Interviewer: The target is a bacterial AB hydrolase-1 domain-containing protein: MTFKYIDRNYRDSVVIIPGWATDYRIFNCLDLDFNYFLPVDFSPFCFKKDLLAELRRNKVKKISLFGWSLGGFVAVEFAGRHPDIINELILVSIRKKYERGEIAAIRKYLKRNKKGYLYKFYKQCFSNREEMQWFRENLLEDYYKKFNLNYLLKTLEYLEKAEINPELLNGIERIKIIHGEHDRIAPMQEAIDIKSVLTHSKFICIKDAGHMPFSKENFNKFL

The starting binder is a nanobody: QVQLVESGGGLAQAGGSLRLSCAASGRTRFIFAMAWFRQPPGKEREFVAAGDKFGIKTYYADSVKGRFTISRDNAKNTVYLQMNSLKPEDTAVYYCAASTKGESIKPEDYAYWGQGTQVTVSS

Predicted complex (target, then binder):
């Protein structure tokens, strides 16, 4: 995988890490006060190696991470191993882990009806009809083609083994945990439980939002 | 709802360079693709270049490949067309266009248009 750098005239840069069955394009409406590193052809399995190489190539000394859903597990794993280079850790729609039964049910549904499950998943991400319509018109068909069954099943194997251990983050001073009020994929209580261990972190609930709270027009006001 | 304003047009010599700018304002949240079209004297509007919001996927008409580059300044909501190695046949009114849909070579796929900027290339 590679990274695209987007200069937005800020001092600090952030790596923006996508969720399951998405890529950098899902962040079309995101507007953070950072320069961006966008993973192109994202892989949770190659992320750490490829990011370290990118940071070395560009002589980057400090970086922030924005990890959404699956990207939250990836962000925590990286930050826990490299706390000295982390400026800020922003975790969006996270949970401690997925239950084995949940992953098994998803795997079964994907094998029976890939497109049907993906549509259900994406629908749960958006909180309003306008943003879902944009997704349907711009990304849905491309995502159906890009994310074949083998890729989806392989990335579910990552989720099945992934777990957030908050104690690995003790070396990170600036942590934000951001969660949608009505998230039906990552129950908000699991993010609250993580916050309860990371007492120095800032917890932000986005009213009337689902699994993708950064799609809300006023999202930036909460940061 | 979306306003596009081009600038940077003018007179250039053959072999020279110009950079066009297009500033987007208004409800730009859902703009996914931006493009440049041009209308040569006495001809129909033709596609020049298109790119996504992040500048990762870009497309060029064959007549400009290797000479023109589309790029973006996302902080300013501005797209650029760097035009190098200019030729007299590049003389046209250049239009910026924006879409909430994917990139396209077809003008009808773009909902928003600027008023155009004249580029004249003398021999």
């Amino acid at each position: 995988m590679t990274f695209k750098y987007i200069d937005r005239n800020y001092r600090d840069s952030v790596v923006i890490i996508p969720g399951w069955a998405t890529d950098y394009r899902i962040f079309n409406c995101l507007d953070l006060d950072f320069n961006y590193f966008l993973p192109v052809d994202f892989s949770p399995f190659c992320f750490k190696k490829d990011l370290l190489a990118e940071l070395r190539r560009n002589k980057v000394k400090k970086i922030s991470l924005f990890g959404w859903s699956l990207g939250g597990f990836v962000a925590v794993e990286f930050a826990g191993r490299h706390p000295d280079i982390i400026n800020e850790l922003i975790l969006v729609s996270i949970r401690k882990k997925y239950e084995r039964g949940e992953i098994a049910a998803i795997r079964k549904y994907l094998k029976r009806n890939k497109k049907g499950y993906l549509y259900k998943f994406y629908k749960q991400c958006f909180s309003n009809r306008e943003e879902m319509q944009w997704f349907r018109e711009n990304l849905l068909e491309d995502y159906y083609k890009k994310f074949n069954l083998n890729y989806l099943l392989k990335t579910l194997e990552y989720l099945e083994k992934a777990e957030i251990n908050p104690e690995l983050l003790n070396g990170i001073e600036r942590i934000k945990i951001i969660h949608g009020e009505h998230d039906r994929i990552a129950p908000m209580q699991e993010a609250i439980d993580i916050k309860s261990v990371l007492t120095h972190s800032k917890f932000i609930c986005i009213k009337d939002a689902g699994h993708m709270p950064f799609s809300k027009e006023n999202f930036n006001k909460f940061l | 709802q979306v306003q596009l304003v081009e600038s940077g047009g003018g007179l250039a010599q053959a072999g020279g360079s110009l950079r066009l700018s297009c500033a987007a304002s208004g409800r730009t949240r859902f703009i996914f693709a931006m493009a440049w079209f041009r209308q040569p004297p006495g001809k129909e509007r033709e596609f020049v270049a298109a790119g996504d919001k992040f500048g990762i996927k870009t497309y060029y008409a064959d007549s400009v490949k290797g000479r023109f580059t589309i790029s973006r300044d996302n902080a300013k909501n501005t797209v650029y067309l760097q035009m190098n190695s200019l030729k007299p046949e590049d003389t046209a009114v250049y239009y910026c266009a924006a879409s909430t849909k994917g990139e396209s070579i077809k003008p009808e796929d773009y909902a928003y248009w600027g008023q155009g900027t004249q580029v004249t290339v003398s021999s």

Where do they meet?

Designer: Numbering each chain sequentially, CDR1 lies against target Cys29, Trp134 and several glutamates. CDR2 covers target Tyr24, Asn28 and Leu38, while the CDR3 backbone hydrogen-bonds to target Asn138. All structures and binding changes here are computed, not measured.

Interviewer: Do R29M, F30Y, F54G and I56M together make the binder stickier?

Designer: No, it is predicted to be less sticky, with no reliable pose. Originally, binder Arg29 forms a salt bridge with target Glu131, Phe30 touches target Trp134, and Phe54 and Ile56 cover target Tyr24. No single replacement can be blamed.

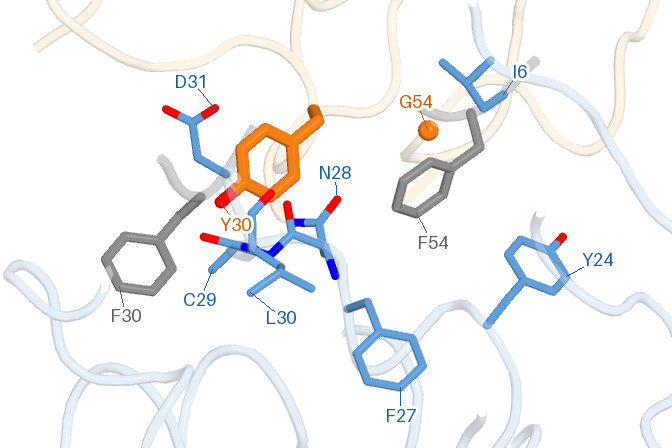
F30Y and F54G overlaid on the earlier pose near target Tyr24 and Cys29, with old side chains gray, new ones orange and target residues blue. These views use one predicted model apiece and draw its polar contacts as dashes; the description keeps to bonds found in a majority of the models.

Interviewer: Is combining R29G, D52Q, F54Y and K101Y favourable?

Designer: No, the prediction is unfavourable. Glycine cannot keep binder Arg29's salt bridge, and Asp52's hydrogen bond to target Tyr24 may suffer, but the new contacts are uncertain.

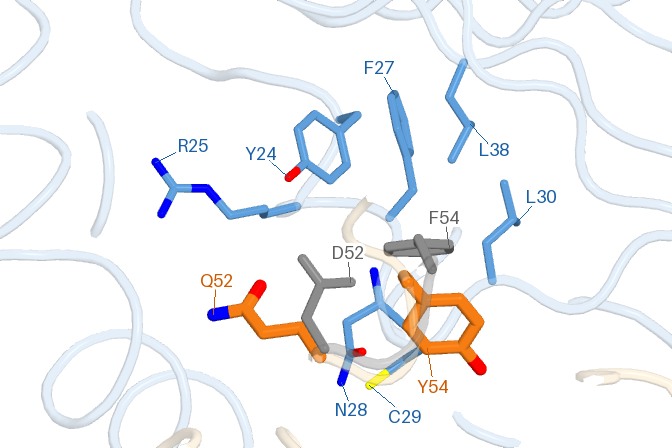
F54Y and D52Q overlaid on the earlier pose near target Tyr24 and Asn28.

Interviewer: Could F30G weaken the interaction?

Designer: Unlikely; it is expected to strengthen it, and this becomes the working design. CDR1 gives up Phe30's packing on target Cys29, Glu130, Glu131 and Trp134, and Arg29's salt bridge. However, binder Lys57 gains a salt bridge to target Asp142, and framework Ala75 a backbone hydrogen bond to target Asp7. Perhaps removing the ring lets the nanobody settle differently.

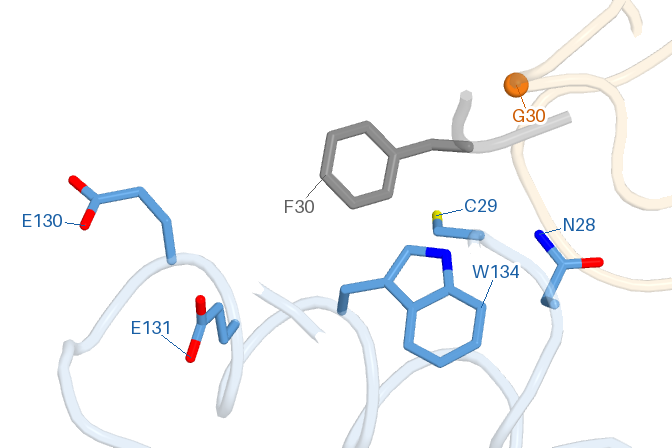
F30G beside target Cys29, Glu131 and Trp134.

Interviewer: Is binding gained or reduced with T100Y?

Designer: Neither; predicted binding is about the same, so threonine stays. Both residues hydrogen-bond to target Trp134 through the CDR3 backbone, which may explain the indifference.

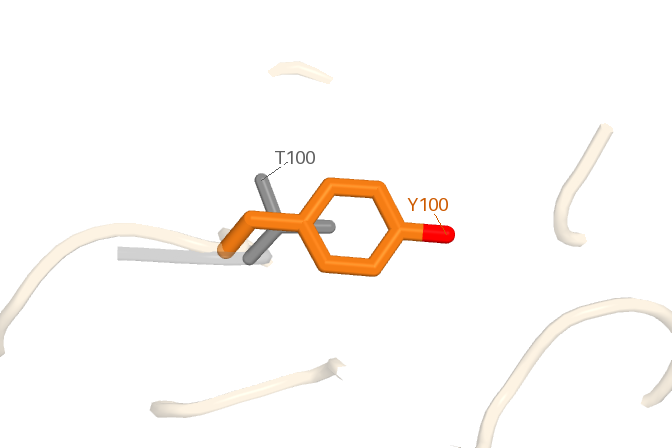
T100Y, with no target residue near enough to draw.

Interviewer: Does D52N make the binder stickier?

Designer: No, it is modelled as far less sticky, without a dependable pose. In CDR2, Asp52 hydrogen-bonds to target Tyr24. Asparagine is similar in size but neutral and a weaker acceptor, so the carboxylate probably matters.

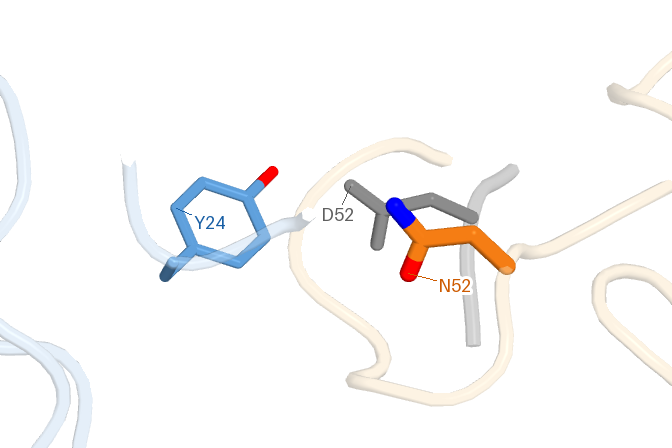
D52N beside target Tyr24.

Interviewer: Are A33M, T100Y, G102T and E103D favourable together?

Designer: Yes, strongly favourable in the prediction, and all four join the working design. Binder Gly102 offers only a backbone hydrogen bond to target Asn138. Threonine, with its hydroxyl and methyl, bonds to target Asp142 and the Asn138 backbone and rests against Leu139.

Binder Met33, like the alanine before it, makes no lasting contact, and Tyr100 only grazes the target. Binder Asp103 sits near the like-charged target Asp142, which loses its salt bridge to Lys57. Thr102 looks the likeliest contributor, but its effect is not isolated.

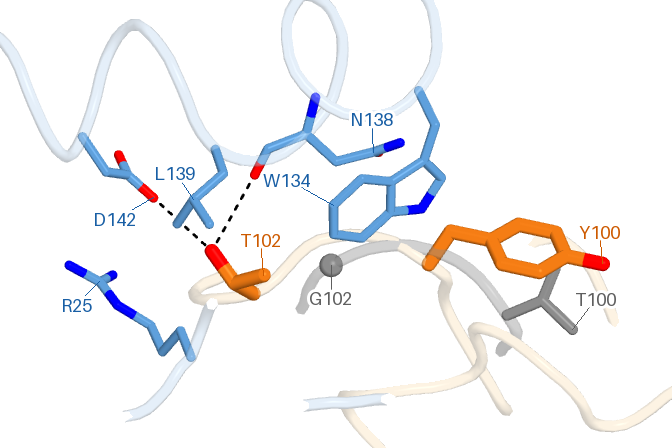
G102T and T100Y among target Trp134, Asn138, Leu139 and Asp142.

Interviewer: Could I31T, F54L, I56V and K101D weaken the interaction?

Designer: Yes, a large weakening is predicted, with no trustworthy pose. Binder Ile31 only brushes the target, but Phe54 and Ile56 cover target Tyr24 and Leu38, and Lys101 bonds to the backbone of target Glu137. Smaller hydrophobic residues and a reversed charge could both hurt.

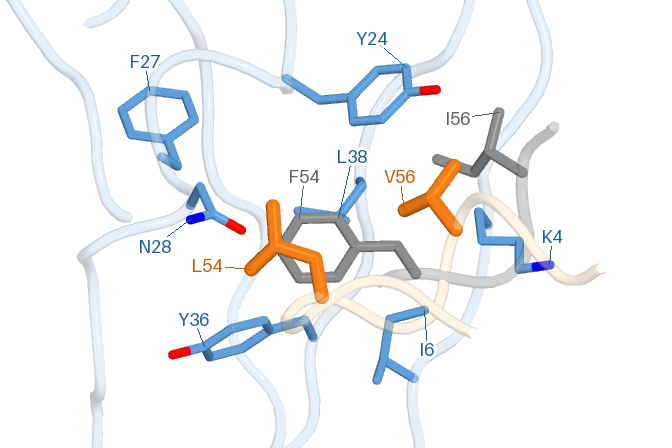
F54L and I56V near target Lys4, Tyr24 and Leu38.

Interviewer: Is binding gained or reduced with F54L alone?

Designer: Greatly reduced, by prediction. Binder Phe54 nestles among target Ile6, Tyr24, Asn28, Tyr36 and Leu38. The leucine design cannot be placed reliably, suggesting that this largely hydrophobic patch needs a broad, flat ring.

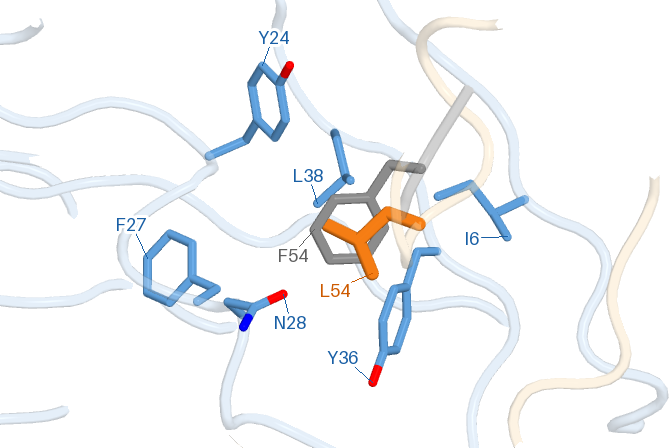
F54L among target Ile6, Tyr24, Tyr36 and Leu38.

Interviewer: Does G30F make the binder stickier?

Designer: Yes, it is predicted to be stickier, so Phe30 returns to the working design. Glycine's backbone bond to target Asn28 gives way to one with Trp134, and the ring lies against target Cys29, Glu130, Glu131 and Trp134. Binder Arg29 regains its salt bridge, while Tyr100 and Thr102 also engage that tryptophan.

Since removing this ring helps the starting design, its value apparently depends on its neighbours. The altered CDR3 may let both loops hold target Trp134 together.

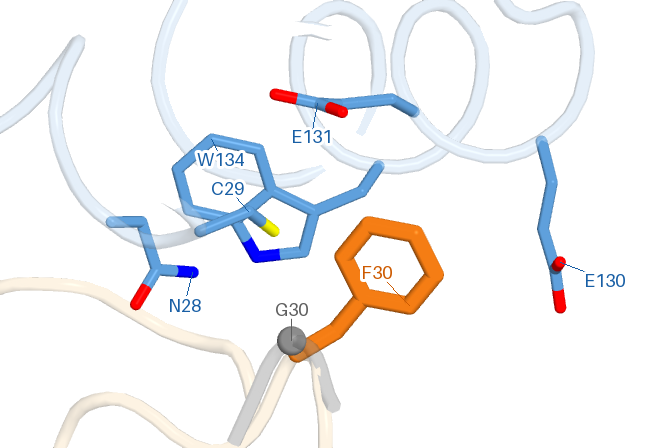
G30F beside target Cys29, Glu130, Glu131 and Trp134.

Interviewer: Is F32Y a favourable change?

Designer: No, it is computed to be unfavourable. Either ring at this CDR1 position touches target Arg25 and Asn28, so the local contacts do not explain it. Binder Asp52 does lose its bond to target Tyr24, perhaps because the added hydroxyl shifts the fit.

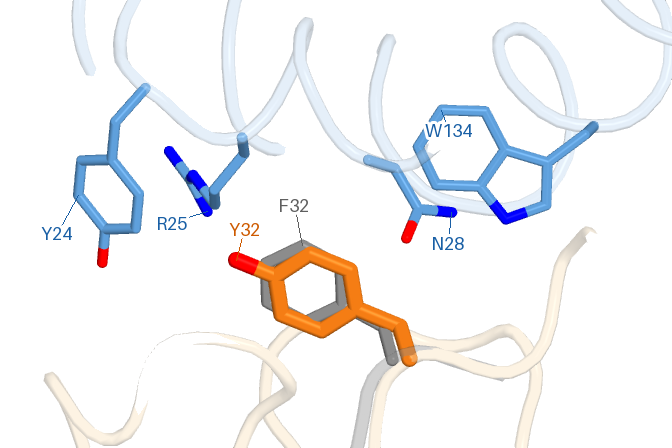
F32Y near target Tyr24, Arg25 and Asn28.

Interviewer: Could T102D weaken the interaction?

Designer: Yes, it is expected to weaken it severely. Binder Thr102 now hydrogen-bonds to target Arg25 and Asp142 and touches Trp134 and Leu139. Aspartate gains a salt bridge with that arginine, but loses the hydrophobic contacts and brings negative charge beside target Asp142, which probably outweighs the gain. Several CDR2 contacts also disappear.

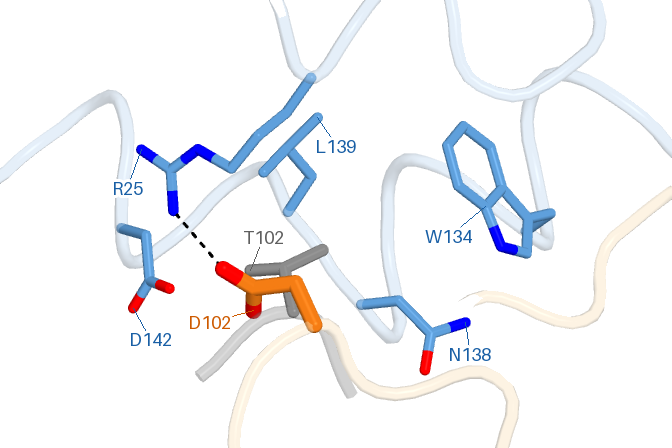
T102D near target Arg25, Leu139 and Asp142.

Interviewer: Is binding gained or reduced with R27K?

Designer: Neither; modelled binding is essentially unchanged, and arginine stays. Both side chains reach from CDR1 to form a salt bridge with target Glu130, so either positive group seems to serve.

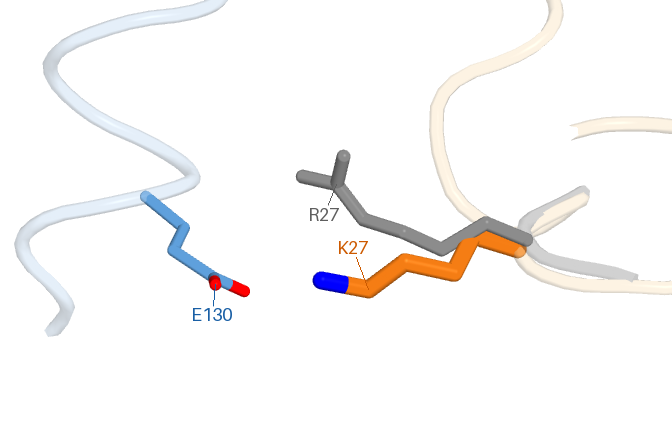
R27K beside target Glu130.

Interviewer: Does K101T make the binder stickier?

Designer: No, it is predicted to be much less sticky. Binder Lys101 hydrogen-bonds to the backbone of target Glu137. Threonine instead uses its own backbone to bond with target Asn138, and binder Thr102 gains a bond there too. Those contacts hardly explain so large a drop, though lysine's reach and charge may suit this acidic stretch.

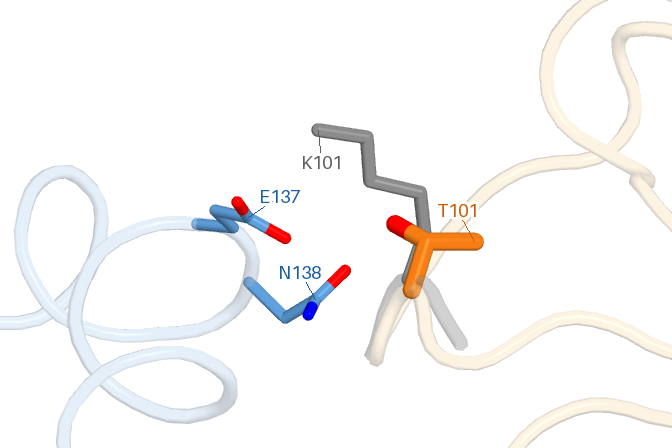
K101T beside target Glu137 and Asn138.

Interviewer: Is F54M favourable?

Designer: No, the prediction is strongly unfavourable. Methionine still touches target Tyr24, Tyr36 and Leu38, but loses the ring's contacts with Ile6, Phe27 and Asn28. Binder Asp52, Lys53 and Gly55 also lose hydrogen bonds. As with leucine, hydrophobicity alone seems insufficient; the ring may position the whole loop.

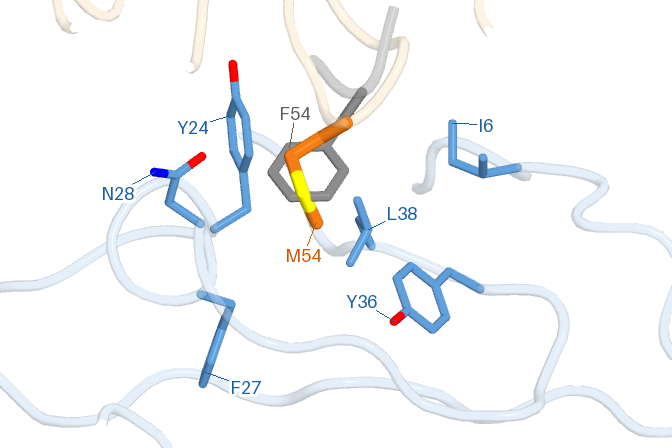
F54M among target Ile6, Tyr24, Phe27 and Leu38.

Interviewer: Which design is best overall?

Designer: The one carrying A33M, T100Y, G102T and E103D, with Phe30 restored, is predicted to bind far better than the start: QVQLVESGGGLAQAGGSLRLSCAASGRTRFIFMMAWFRQPPGKEREFVAAGDKFGIKTYYADSVKGRFTISRDNAKNTVYLQMNSLKPEDTAVYYCAASYKTDSIKPEDYAYWGQGTQVTVSS

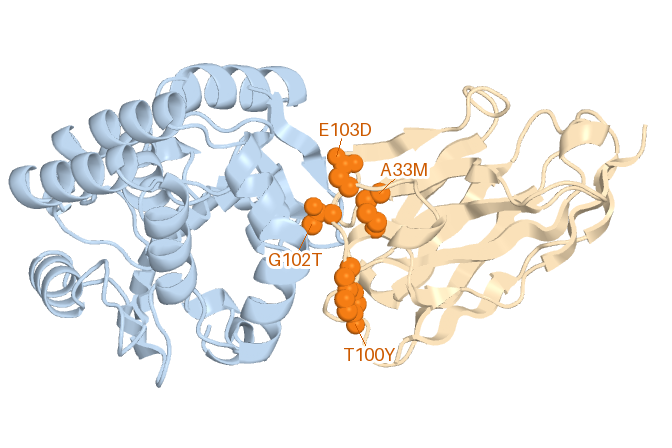
The final complex, with the target pale blue, the binder pale orange and side chains that differ from the start as orange spheres.

Interviewer: What does this target want from a binder?

Designer: In CDR2, the predictions favour Phe54 on the hydrophobic patch around target Tyr24 and Leu38, flanked by Ile56 and the carboxylate of Asp52. In CDR3, they favour Lys101 and a small, neutral hydrogen-bonding residue, Thr102, between target Arg25 and Asp142. Alongside that loop, they prefer phenylalanine at binder positions 30 and 32, and accept arginine or lysine at 27.

They disfavour leucine or methionine at binder position 54, asparagine at 52, tyrosine at 32, threonine at 101, and a negative charge at 102, even when it gains a salt bridge.